# Shaping a minibinder's interface with a Paenibacillus DUF2564 protein

The target is a DUF2564 domain-containing protein from Paenibacillus, or possibly one domain of it.

Target sequence: MSKRDFSSMQTNTPISQANNAVDRLHQSITQAVSHPTEQLVDQAQNSLAHAEHAVQALQGSENELAAEQTEAWLVEEKSRLAAVNVSEVND

Starting binder: SLEKFAGMSKIEIIEEMLRILEKEGIDKDILEALKRLGEKAKKGPKLAKDLIKILYRIIKTFFPGVEVPESVLN

All structures and effects on binding described here come from computational predictions of the complex and have not been measured.

## Around the target's Val75 and Glu76

A quick pass on A33W predicts much weaker binding than for the starting design, which serves as the first reference. Binder Ala33, in helix 2, rests against target Val75. With tryptophan there, the binder cannot be placed reliably on the target, which suggests that the large indole ring does not fit where a methyl group did.

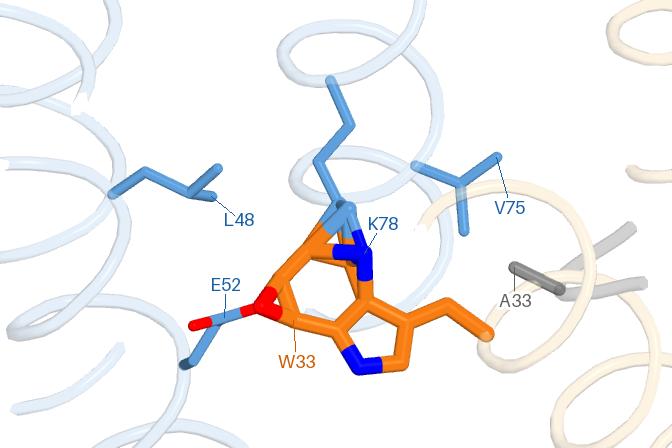
A33W, with the old side chain in gray, the new one in orange, and target Leu48, Glu52, Val75 and Lys78 in blue. Only one of the repeated predictions is pictured each time, with dashes for its possible hydrogen bonds; only those that persist from model to model count as bonds in the text.

Once R57Y is made, the predicted interaction is severely undermined. Binder Arg57, in helix 3, forms a salt bridge with target Glu76 while lying near the like-charged target Arg80. The tyrosine variant has no dependable binding geometry, perhaps because a rigid ring adapts poorly to this charged patch.

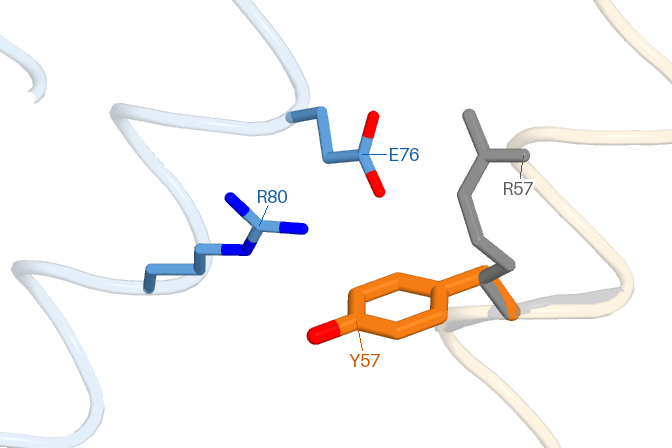
R57Y laid onto the reference pose, with target Glu76 and Arg80.

Carrying I30F, the modelled complex appears far less stable than the reference. Ile30, in the binder's helix 2, lies against target Lys78 and Ser79. Phenylalanine is also hydrophobic but longer and flatter, and may crowd this spot, though the variant's placement is too uncertain to tell.

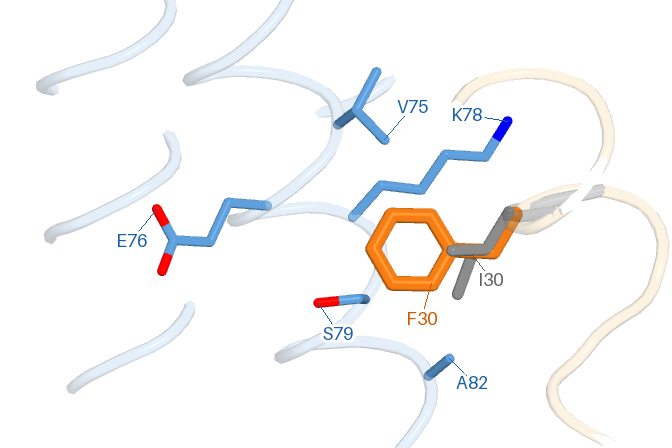
I30F laid onto the reference pose, with target Val75, Lys78, Ser79 and Ala82.

On a quick pass, I54V seems to help predicted binding, and this variant becomes the reference. In binder helix 3, valine touches target Ala72 and Glu76 just as isoleucine did. Elsewhere, binder Arg57 gains packing against target Glu76, while binder Leu37 loses touch with target Val75. Removing one carbon may let the helices settle together more comfortably.

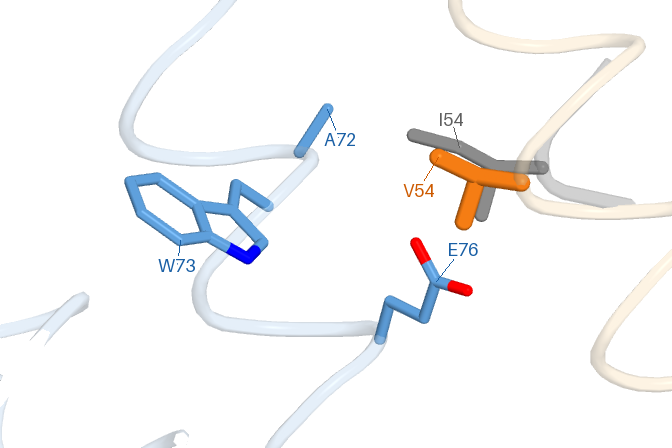
I54V beside target Ala72, Trp73 and Glu76.

Once R57Y is made on this new reference, the computed interaction is again badly weakened. Binder Arg57 now both leans on target Glu76 and pairs with its charge, whereas tyrosine leaves no convincing bound arrangement. The repeat suggests that the ring is unwelcome with either isoleucine or valine at binder position 54.

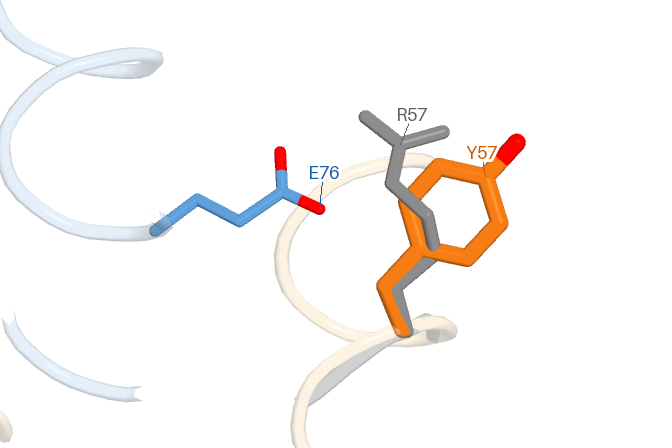
R57Y laid onto the pose of the reference carrying I54V, with target Glu76.

## Binder helix 2 and the N-terminal loop

With D29Y, the complex is predicted to be less stable than the reference. Binder Asp29, in helix 2, only grazes target Lys78, and tyrosine makes no lasting contact with the target. The acid may offer a loose attraction to the lysine that a neutral ring cannot.

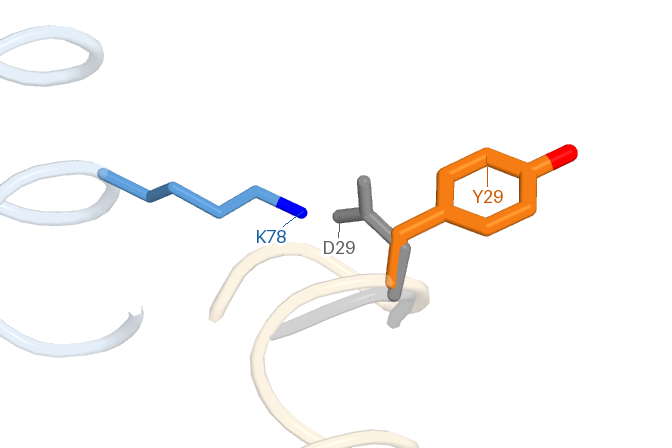
D29Y near target Lys78.

A quick look at K4R suggests that it hurts predicted binding. This binder loop position keeps its positive charge, and neither lysine nor arginine engages the target consistently. The contacts do not explain the loss.

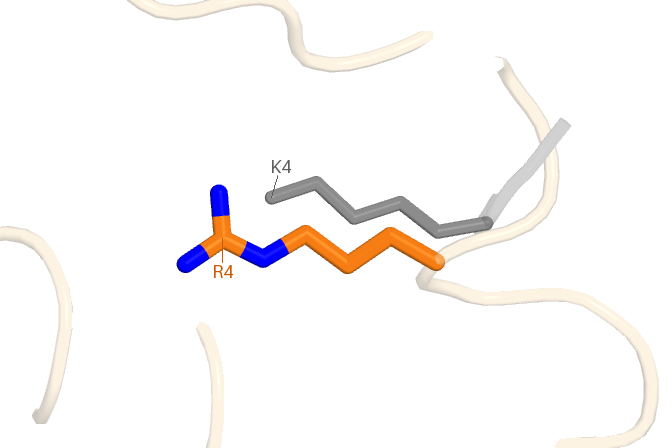
K4R, with no target residue close enough to draw.

Once L37F is made, the modelled interaction is greatly weakened. Leu37, in binder helix 2, nestles against target Glu71 and Ala72, while the phenylalanine variant finds no clear docking position. A surface that accepts leucine's compact branch may lack room for a ring.

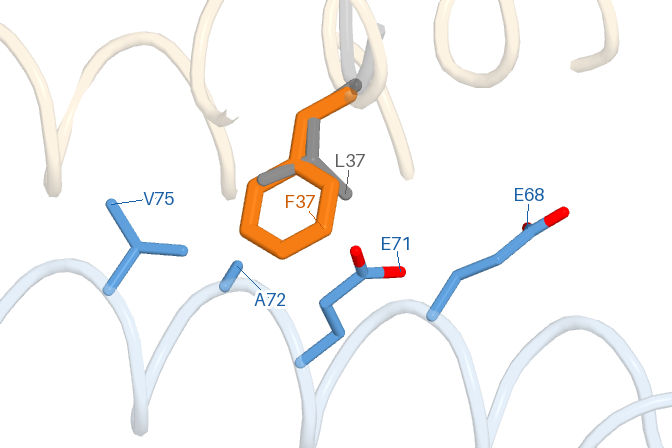
L37F laid onto the reference pose, with target Glu68, Glu71, Ala72 and Val75.

Carrying L34Y, the predicted complex looks much less stable than the reference. Binder Leu34, also in helix 2, makes hydrophobic contact with target Val75, and tyrosine leaves the binding mode unresolved. Its extra bulk or the cost of burying its hydroxyl could be responsible.

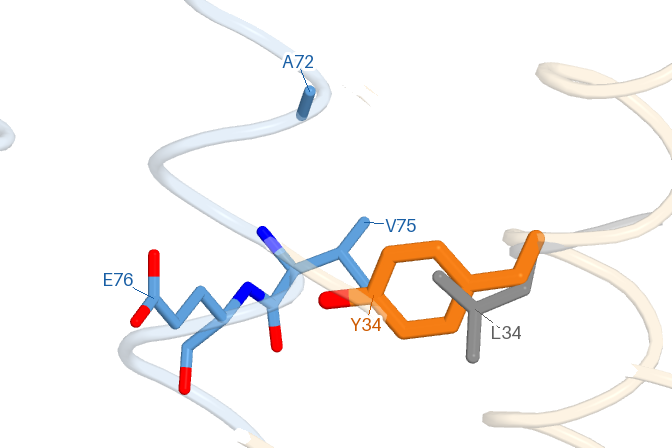
L34Y laid onto the reference pose, with target Ala72, Val75 and Glu76.

A quick pass on R36I points to a large drop in predicted binding. Binder Arg36 reaches from helix 2 to form a salt bridge with target Glu71. Isoleucine has neither the reach nor the charge for that pairing, which may be why the variant has no well-defined place on the target.

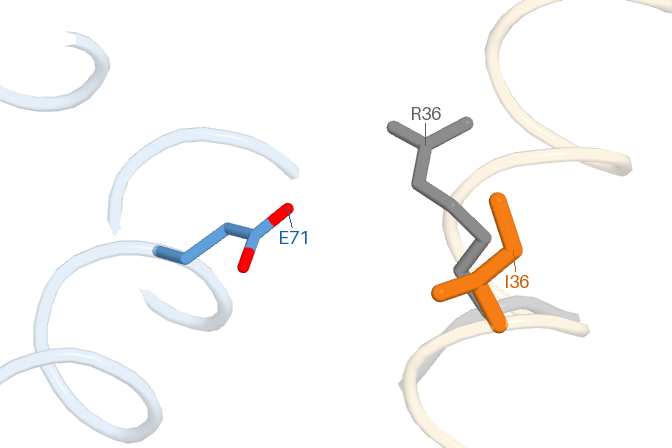
R36I laid onto the reference pose, with target Glu71.

## Around the target's Gln69 and Ala72

Once D50F is made, the predicted interaction is greatly strengthened, and the reference now carries I54V/D50F. Binder Asp50, in helix 3, hydrogen-bonds to target Gln69, whereas phenylalanine lies across both Gln69 and Ala72. Binder Ile58 also shifts from target Ser79 to Glu76. Covering this surface with a nonpolar ring is probably worth more than a hydrogen bond from an acid that is costly to take out of water.

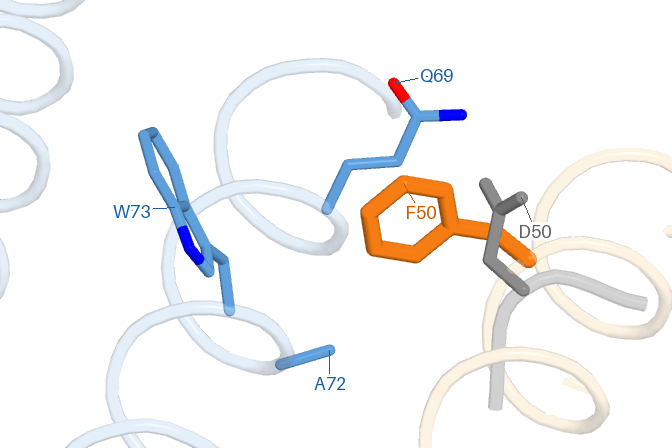
D50F beside target Gln69, Ala72 and Trp73.

Carrying F50Q, the modelled complex appears far less stable than the reference. Glutamine touches target Gln69 and hydrogen-bonds to its backbone, but no longer covers Ala72. Binder Val54 also loses target Ala72, and binder Arg57 and Ile58 lose their packing against target Glu76. New contacts from binder Ile58 to target Ser79 and from binder Phe62 to target Ala82 do not compensate. Since both polar residues tried here fare worse than phenylalanine, nonpolar coverage is the likely advantage.

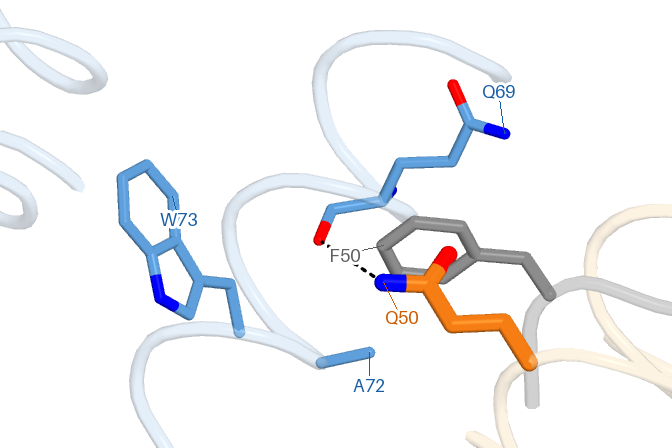
F50Q beside target Gln69, Ala72 and Trp73.

A quick pass on L37F, this time alongside binder Phe50, again predicts much weaker binding. The ring keeps leucine's contacts with target Glu71 and Ala72 and extends to Glu68 and Val75. Touching more residues need not mean a better fit, and the added bulk may strain the packing between the helices.

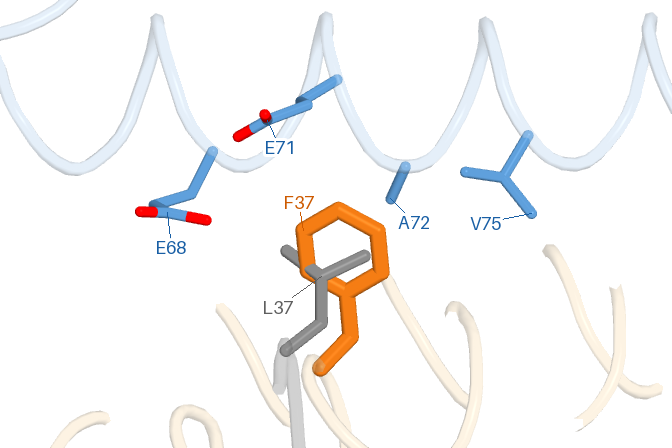
L37F among target Glu68, Glu71, Ala72 and Val75.

Once V54A is made, the computed interaction is sharply undermined. Binder Val54 sits against target Ala72 and Glu76, while alanine only brushes Glu76. Together with the earlier trial at this position, this suggests a narrow size preference: isoleucine is a little too large, and alanine leaves a gap.

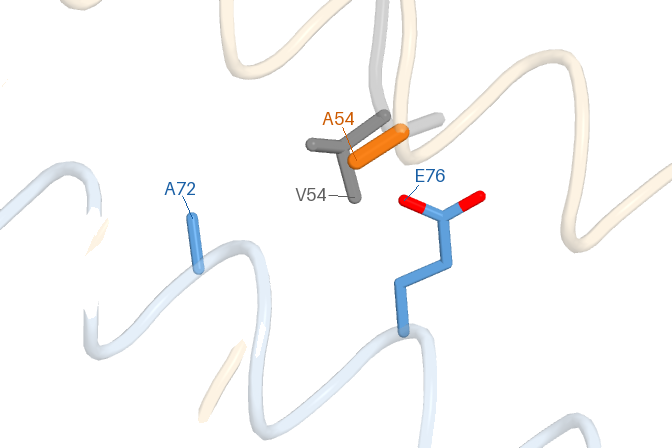
V54A facing target Ala72 and Glu76.

## The two ends of the helix 3 interface

With L47Y, the complex is expected to be far less stable than the reference. Binder Leu47 contacts target Glu68, whereas tyrosine spreads over Leu65, Glu68 and Gln69 of the target. Binder Leu37 also regains target Val75. These added contacts do not explain the loss, although a bulky ring with a polar tip may sit awkwardly here.

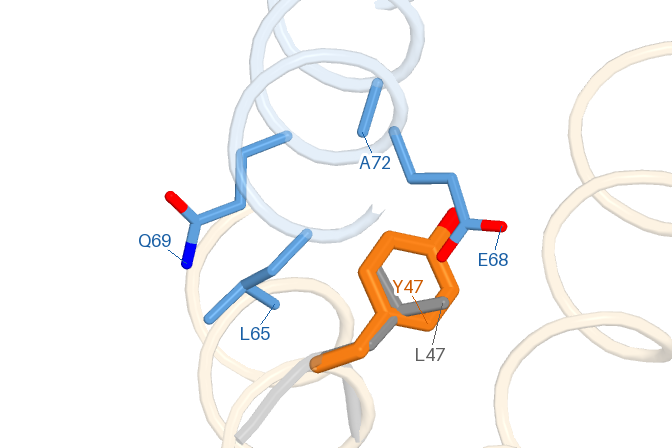
L47Y beside target Leu65, Glu68, Gln69 and Ala72.

On a quick pass, F62N seems to improve predicted binding, so the reference becomes I54V/D50F/F62N. Binder Phe62, at the far end of helix 3, rests on target Ser79 and Ala83, and asparagine trades that packing for a hydrogen bond to Ser79. Binder Ile58 picks up target Ser79 too, and binder Leu37 reaches target Glu68. A small amide plausibly suits the serine hydroxyl and leaves its neighbours room to close in.

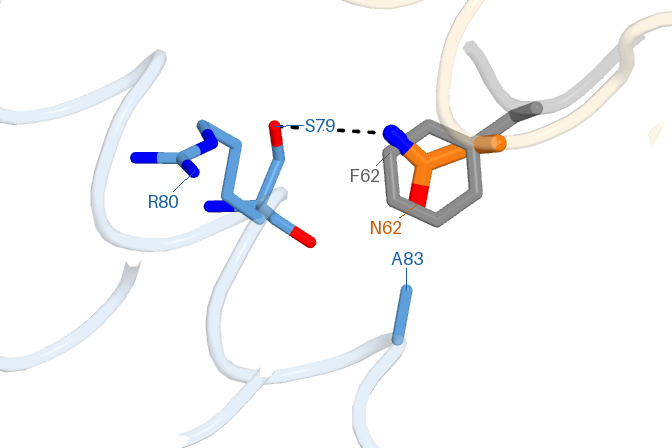
F62N beside target Ser79, Arg80 and Ala83.

Once K46V is made, the predicted interaction stays about as it is in the reference, and the edit is not carried forward. Lysine and valine both touch target Leu65 from this position early in binder helix 3. The contact probably relies on side-chain carbons, which either residue supplies, more than on charge.

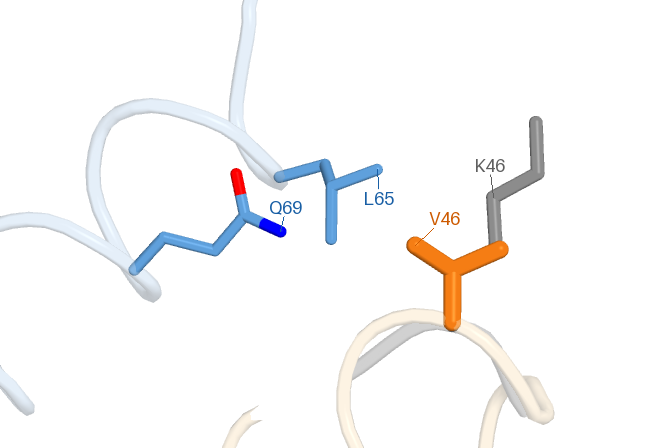
K46V near target Leu65 and Gln69.

Carrying R57E, the modelled complex appears about as stable as the reference, which keeps its arginine. Glutamate still lies against target Glu76, but the salt bridge gives way to neighbouring negative charges. A new contact between binder Lys53 and target Met1 may offset some of the cost. In this background the salt bridge seems dispensable, so the earlier tyrosine losses may reflect shape more than missing charge.

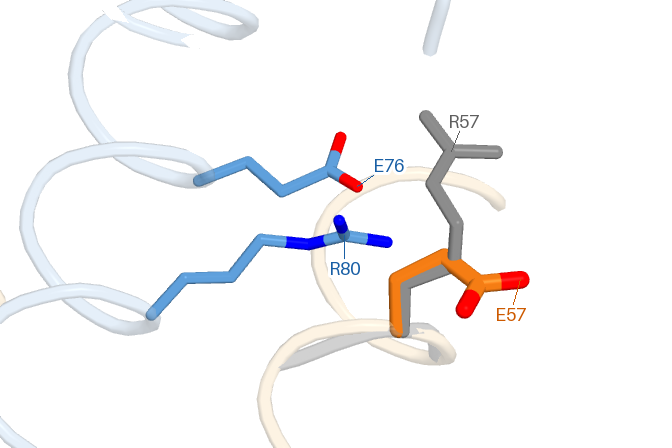
R57E with the old binder laid onto the new pose, beside target Glu76 and Arg80.

## The interface as a whole

The best design overall carries I54V/D50F/F62N. It is predicted to bind far better than the start, and its interface is modelled with confidence.

Final binder: SLEKFAGMSKIEIIEEMLRILEKEGIDKDILEALKRLGEKAKKGPKLAKFLIKVLYRIIKTNFPGVEVPESVLN

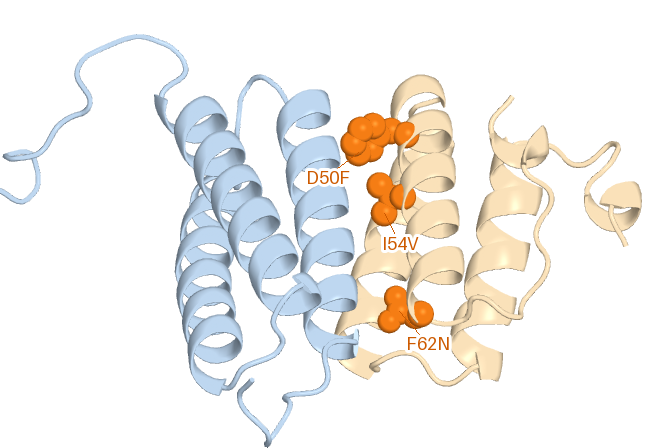
The whole final complex, with the target in pale blue, the binder in pale orange and the side chains changed by I54V/D50F/F62N as orange spheres.

The predictions favor a binder whose helices 2 and 3 fit closely along the target's helical stretch from Leu65 to Ala83. On binder helix 3, they favor a nonpolar ring at position 50 over target Gln69 and Ala72, a valine-sized side chain at 54 against target Ala72, and a small hydrogen-bonding residue at 62 beside target Ser79. Binder Ile58 adds packing against target Glu76 and Ser79. Binder position 46 accepts lysine or valine, and position 57 accepts a flexible side chain of either charge.

On binder helix 2, the predictions favor keeping aliphatic Ile30, Ala33 and Leu34 around target Val75, binder Leu37 against target Ala72, and binder Arg36 paired with target Glu71. They argue against aromatic rings at binder positions 29, 30, 33, 34, 37, 47 and 57, against aspartate or glutamine at 50, and against shrinking 54 to alanine.